The target is a nonstructural protein from unclassified Microviridae, possibly a single domain of it.

Target sequence: MILSVYSIRDCKSGFLRPSVDINDLVAIRAFSHAVVNSPDVLSSYCKDFDLYQIATFDDETGEISPIFPPAHIISGPDAFRQLAGSGGDV

Starting antibody Fv, numbered sequentially along each chain: VH: DVQLVESGGGLVQPGGSRKLSCAASGFTFDDYNMHWVRQAPEKGLEWVAYISDDSDLIYYADTVKGRFTISRDNPKNTLFLQMTSLRSEDTAMYYCARNKFDTFSGTFSMDVWGAGTTVTVSS VL: DIQLTQSPASLAVSLGQRVTISCRASESLDNMFGIQLQWYQQKPGQPPKLLIYAASNLESGVPARFSGSGSGTDFSLNIHPVEEDDIAMYFCQQSYQIPRTFGGGTKLEIK

The two are predicted to dock like this:
Amino acid sequence: MILSVYSIRDCKSGFLRPSVDINDLVAIRAFSHAVVNSPDVLSSYCKDFDLYQIATFDDETGEISPIFPPAHIISGPDAFRQLAGSGGDV
Amino acid sequence: DVQLVESGGGLVQPGGSRKLSCAASGFTFDDYNMHWVRQAPEKGLEWVAYISDDSDLIYYADTVKGRFTISRDNPKNTLFLQMTSLRSEDTAMYYCARNKFDTFSGTFSMDVWGAGTTVTVSS
Amino acid sequence: DIQLTQSPASLAVSLGQRVTISCRASESLDNMFGIQLQWYQQKPGQPPKLLIYAASNLESGVPARFSGSGSGTDFSLNIHPVEEDDIAMYFCQQSYQIPRTFGGGTKLEIK
Repeated sequence: MILSVYSIRDCKSGFLRPSVDINDLVAIRAFSHAVVNSPDVLSSYCKDFDLYQIATFDDETGEISPIFPPAHIISGPDAFRQLAGSGGDV
Repeated sequence: DVQLVESGGGLVQPGGSRKLSCAASGFTFDDYNMHWVRQAPEKGLEWVAYISDDSDLIYYADTVKGRFTISRDNPKNTLFLQMTSLRSEDTAMYYCARNKFDTFSGTFSMDVWGAGTTVTVSS
Repeated sequence: DIQLTQSPASLAVSLGQRVTISCRASESLDNMFGIQLQWYQQKPGQPPKLLIYAASNLESGVPARFSGSGSGTDFSLNIHPVEEDDIAMYFCQQSYQIPRTFGGGTKLEIK
């Protein structure tokens, strides 16, 4: 099965520890949940935590295939709005 | 030399008010989110409040919501906790704590704590 | 709210022995950022001190005889060999969500 490899990018520190999910929809839900429940993400050191796809991973062969430049998936603020149901679309 | 020093504790009657201060030194205070955490005598730790570095995000424990107000003065490197309508169950040692995000592990922690200031609510 | 259950509530061990303290979370503490579980040490008369973050990473200046493990809902703090300086309360803490919550604590004594 071909899985997708994601990383959250912090504008000050770069790409964080990668994670693996089956597709963008699952990854966006996981990212949005983390952002909503960890308010530090929106204000701590950078308000621009963004989700990127950086590779694919074949779970049968162990092959990692990079995606460069990394594919932007969703911004932190947009992910917050989608899950939290905030009172404003911006 | 990273240091947090709380002050403003003391004895207060039920229904009274008290404002705690936390003086920060040895780091760039306005880059860090901050917490208040309390500990009743001979009991565990209870998280009380959180404030972001720019004060845009503020959260409270349900036990203090509507009675306590967290704030900060970044030019003065000072964190505050304004307490009103104090109850006997608010008797505790109050700590300020610095929030840290570790980029390697992706984890939020309280990496620096002050020595605490005691608030005693007694008639 | 996430409940953290520590066990045991207290223990006494001989110098040089191994101690294992358990922390169980009411729901998984793994999120997309990482494992959101910390351990703190509180010596008598002192504030808490961060020992371990992300379940297994030692904070700077913490002796290598401390170690942490676990993911999901089950976590452990290990001390080996136990030294006299380790007499303290130990708390686990979750940073998975607001409100932040702590375990009830574990008191370590030397017999």

All structures and binding outcomes here are computed predictions, and none has been measured.

The first mutant combines VH L57F in CDR-H2 with VH S105D in CDR-H3. L57 packs against target P39 and L42, while S105 only grazes target R17. Predicted affinity is essentially unchanged, so the starting design remains the running best. F57 lies against target L42, S43 and Y45, and D105 finds no steady partner. The mutations may each matter little, or they may offset one another.

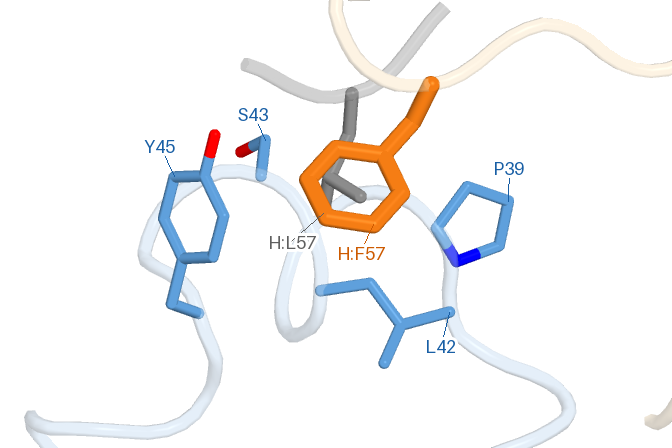
VH L57F near target P39, L42, S43 and Y45, with the old side chain in gray, the new one in orange and target residues in blue. The close-ups each come from a single predicted structure, whose polar contacts are dashed; the discussion ignores those that don't recur across predictions.

VL G34Y puts a large ring into CDR-L1, where the glycine just brushes target R17. Predicted affinity falls. The complex cannot be modelled with confidence, so any explanation is tentative: the loop may need glycine's small size or backbone freedom.

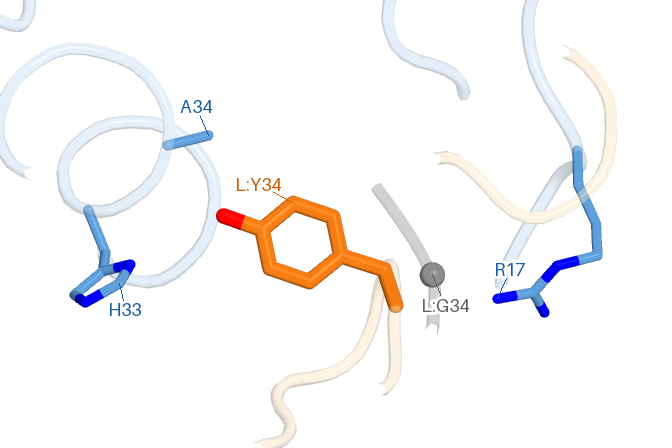
VL G34Y near target R17, H33 and A34.

VH L57F is next paired with VH D102E in CDR-H3. L57 rests on target P39 and L42, and D102 has no stable contact with the target. Predicted affinity rises, making this the running best. F57 packs against target L42 and S43, while E102 still lacks a steady partner. The broader ring may suit that surface, but neither mutation is tested alone, and the contacts do not explain the gain.

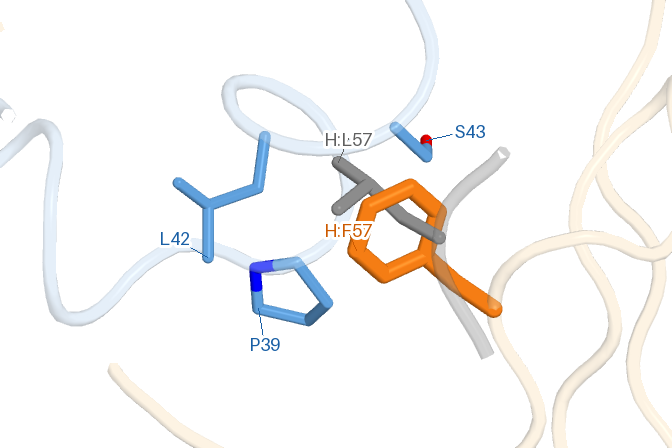
VH L57F near target P39, L42 and S43.

In CDR-H3, VH F104V replaces a phenylalanine that packs against target L16 and R17 and makes a backbone-to-backbone hydrogen bond with R17. The result is a fall in predicted affinity. V104 keeps no lasting contact, and VL F33 also loses target L16, although VH Y50 gains a hydrogen bond to the target D40 backbone. The ring's packing probably holds the two backbones together, which shows how a side chain can support a bond it does not itself make.

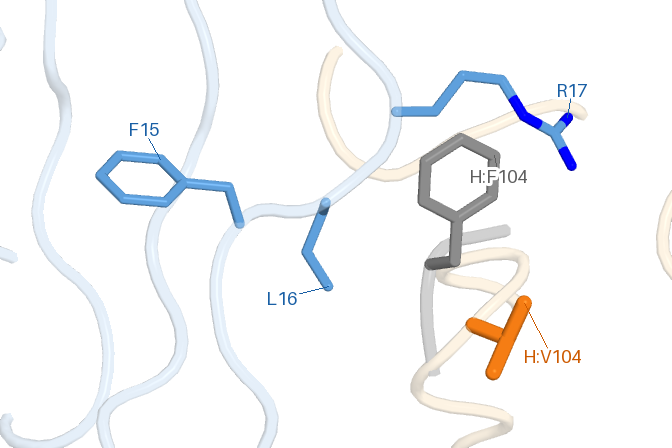
VH F104V near target F15, L16 and R17.

VL G34K places a long, positive side chain at the glycine that skims target R17. Predicted affinity falls steeply, and no reliable binding arrangement emerges. Repulsion from the arginine could contribute, but neutral tyrosine also does poorly, so a need for space or flexibility accounts better for both.

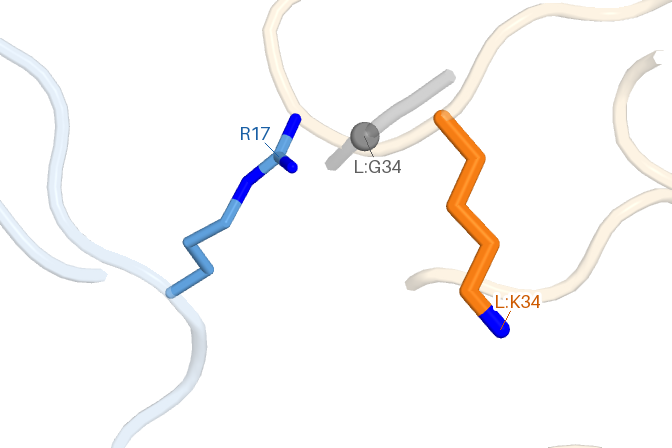
VL G34K near target R17.

VH F104L substitutes leucine for the ring that lies on target L16 and R17 and shares a backbone hydrogen bond with the latter. Here predicted affinity falls. Like valine, leucine makes no persistent contact. Hydrophobicity alone seems insufficient, and the site probably favors the reach and flat face of phenylalanine.

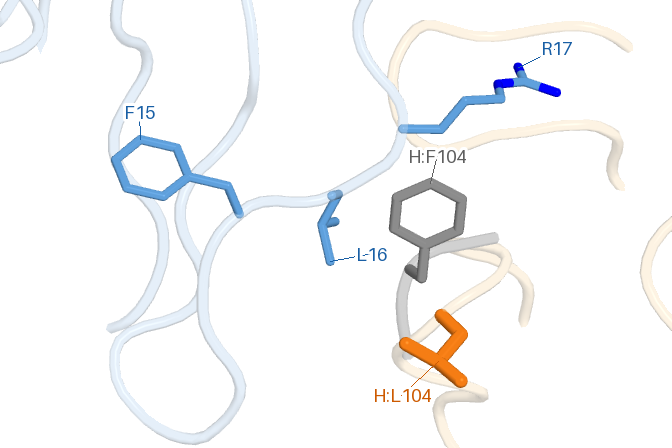
VH F104L near target F15, L16 and R17.

The CDR-H2 mutation VH D53F exchanges an aspartate, hydrogen-bonded to target S44, for an aromatic residue. Predicted affinity falls relative to the running best. F53 packs against target S43, S44 and Y45, and VH D31 gains contact with target Y45. The added packing apparently cannot make up for losing the polar side chain and its hydrogen bond.

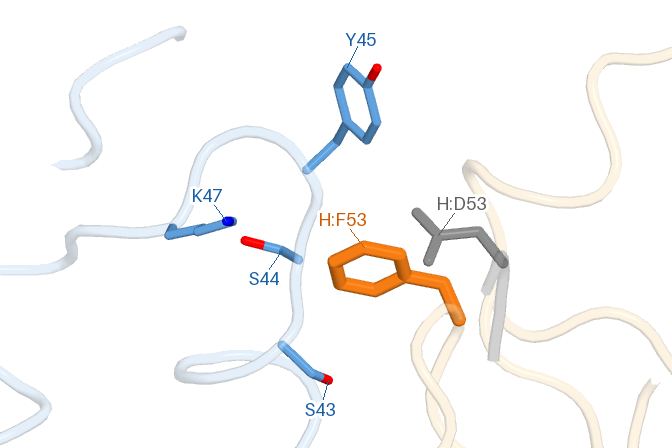
VH D53F near target S43, S44, Y45 and K47.

VL F33M alters a CDR-L1 residue nestled among target I8, L16, A34, V35, V41 and F49, a hydrophobic pocket built from strand, helix and loop. With methionine, predicted affinity falls. Only the contact with target I8 survives. A slender, flexible chain presumably cannot touch all sides of the pocket as a broad ring does.

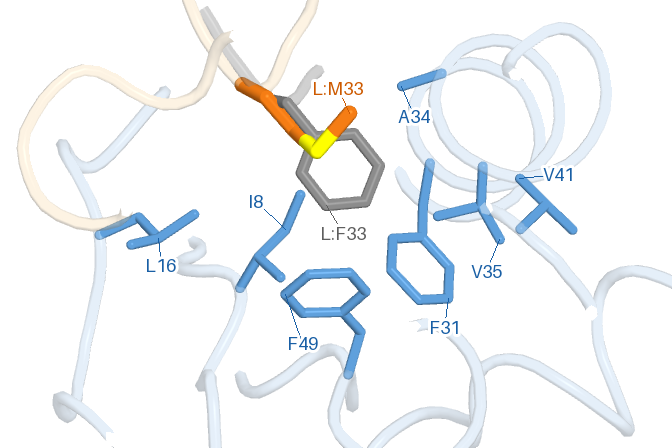
VL F33M among target I8, L16, F31, A34, V35, V41 and F49.

VH F108D introduces an acid into CDR-H3, where phenylalanine packs against the helical target residues D40 and V41. Predicted affinity falls. D108 makes only glancing contact with target S38 and D40. Nearby contacts rearrange: VH F101 trades target F49 for D40 and V41, and VH T103 loses target S13. The likely costs are lost nonpolar cover and a negative charge close to the target's aspartate.

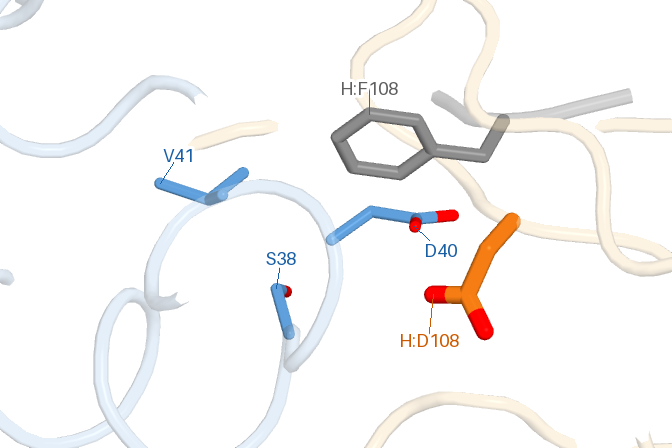
VH F108D near target S38, D40 and V41.

VL F33T puts a small polar residue in place of the ring that fills the pocket around target I8, L16, V41 and F49. A large fall in predicted affinity follows, and the model gives no dependable placement of the antibody. Taken with the milder loss for methionine, this suggests that the pocket needs both bulk and nonpolar character.

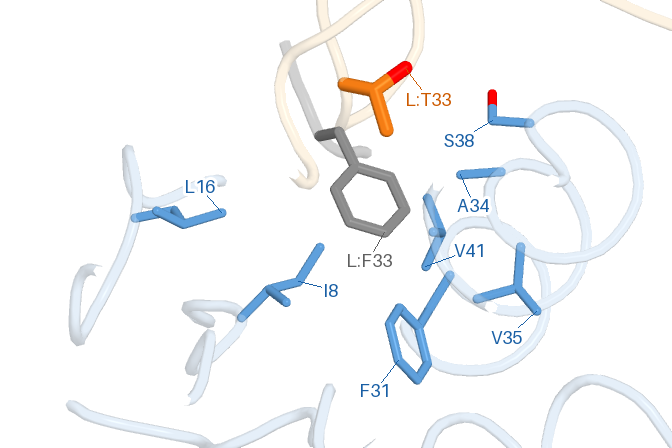
VL F33T among target I8, L16, F31, A34, V35 and V41.

VH F101V shrinks a CDR-H3 side chain that packs against target L16 and F49. For this mutant, predicted affinity falls. Valine loses L16 and scarcely reaches F49, while VL N31 gains a backbone hydrogen bond with target R17. Valine is probably too short to span the two hydrophobic residues.

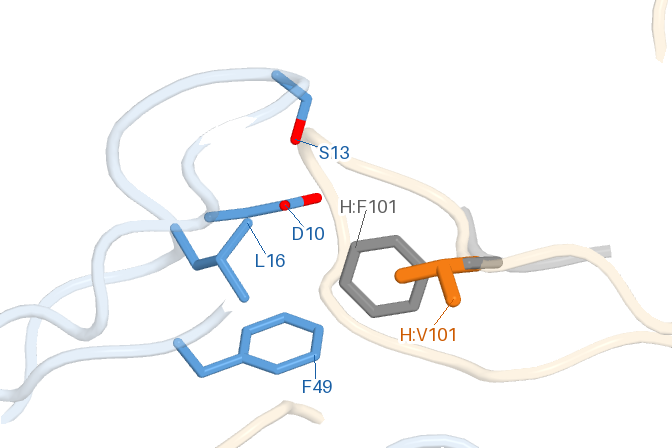
VH F101V near target D10, S13, L16 and F49.

VH D53T and VH F108K are made together, replacing the aspartate that hydrogen-bonds to target S44 and the ring that covers target D40 and V41. Predicted affinity falls sharply. No trustworthy arrangement is found, and the loss cannot be assigned to either mutation. Lysine could in principle pair with target D40, but this mutant offers no evidence that it does.

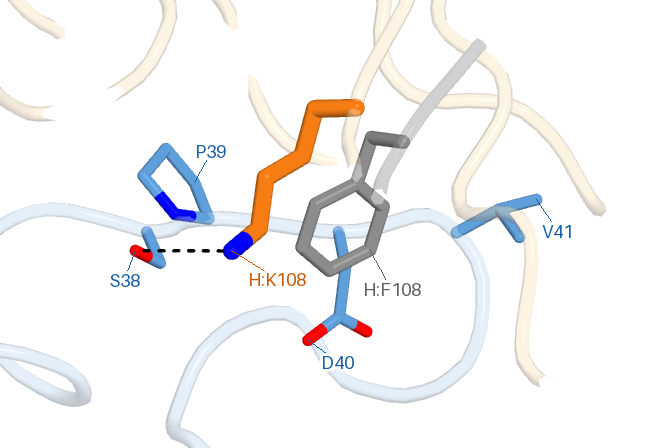
VH F108K near target S38, P39, D40 and V41.

VH N99V swaps an asparagine in CDR-H3, hydrogen-bonded to target D40, for a nonpolar residue. Predicted affinity rises, and the mutant becomes the running best. V99 has little contact with D40, but VH F101 now reaches target D10 and VH F104 reaches target P18. The benefit may be indirect, with the branched valine settling the loop in a shape that presents its rings better.

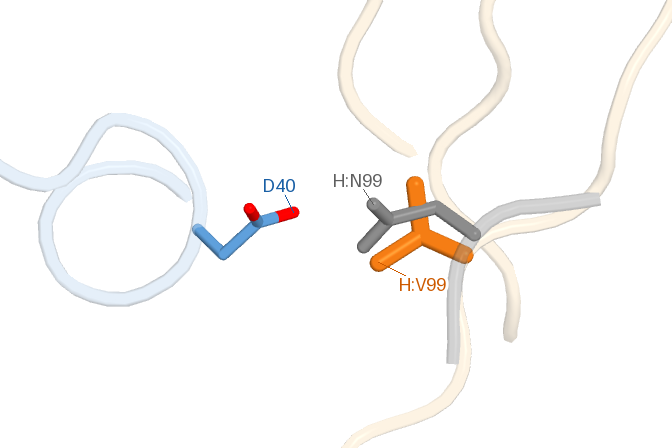
VH N99V near target D40.

VH F108W enlarges the aromatic side chain resting on target D40 and V41. Predicted affinity rises, so tryptophan is carried forward into the running best. W108 keeps both contacts and adds target S38 and F49, although VH F101 loses target D10 and VL F33 loses target F31. The larger ring system probably helps by bridging from the helix to the edge of the hydrophobic pocket.

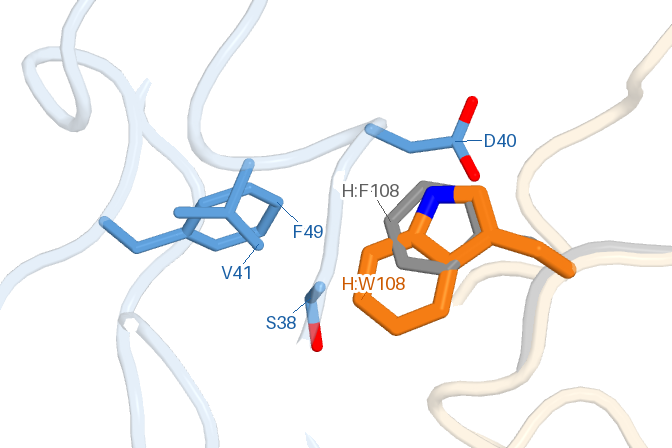
VH F108W near target S38, D40, V41 and F49.

VH W108E replaces that tryptophan, which spans target S38, D40, V41 and F49, with glutamate. Predicted affinity falls by a wide margin. E108 retains only target D40, bringing like charges together. VH F101 and F104 both lose target L16, and F104 loses its backbone bond to target R17, despite a few new VL contacts. As with aspartate, repulsion and lost packing are the likely causes, and they seem to unsettle much of CDR-H3.

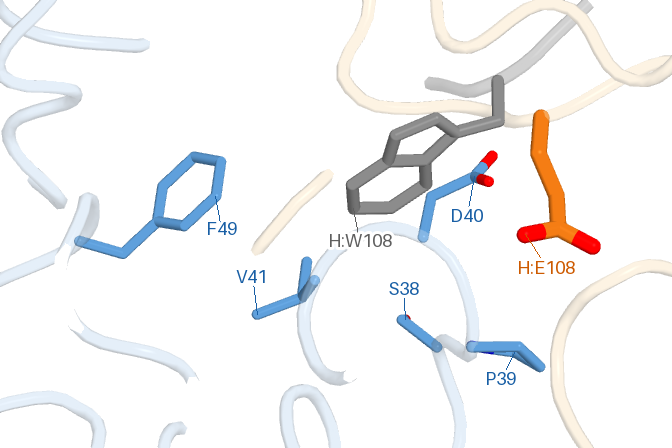
VH W108E near target S38, P39, D40, V41 and F49.

The best design overall carries VH L57F, N99V, D102E and F108W, with VL unchanged. Its predicted affinity is far above that of the start, and its interface is modelled with confidence.

Its sequence is: VH: DVQLVESGGGLVQPGGSRKLSCAASGFTFDDYNMHWVRQAPEKGLEWVAYISDDSDFIYYADTVKGRFTISRDNPKNTLFLQMTSLRSEDTAMYYCARVKFETFSGTWSMDVWGAGTTVTVSS VL: DIQLTQSPASLAVSLGQRVTISCRASESLDNMFGIQLQWYQQKPGQPPKLLIYAASNLESGVPARFSGSGSGTDFSLNIHPVEEDDIAMYFCQQSYQIPRTFGGGTKLEIK

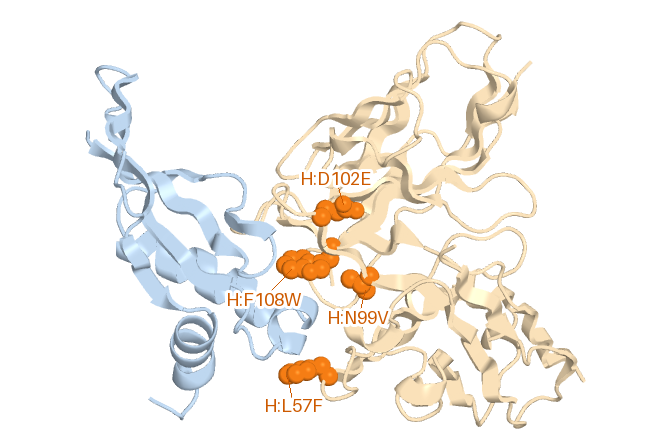
The whole final complex, with the target in pale blue, the binder in pale orange and the side chains that differ from the start as orange spheres.

Against this target, the predictions favor large aromatic side chains across a hydrophobic surface. VL F33 fills the pocket around target I8, V41 and F49, VH F101 spans target L16 and F49, and VH F104 lies along target L16 and R17. VH 108 does best as tryptophan, covering target S38, D40, V41 and F49.

Polar partners complete the modelled interface. Target D40 takes hydrogen bonds from VH N33 and Y50 and a salt bridge from VL R100, which may be why VH 99 can give up its own bond and do better as valine. Aspartate is favored at VH 53 and glycine at VL 34, while VH F57 and E102 are supported only as a pair.

The predictions argue against smaller or nonaromatic replacements for the four central rings, an acid at VH 108 beside target D40, and bulky side chains at VL 34.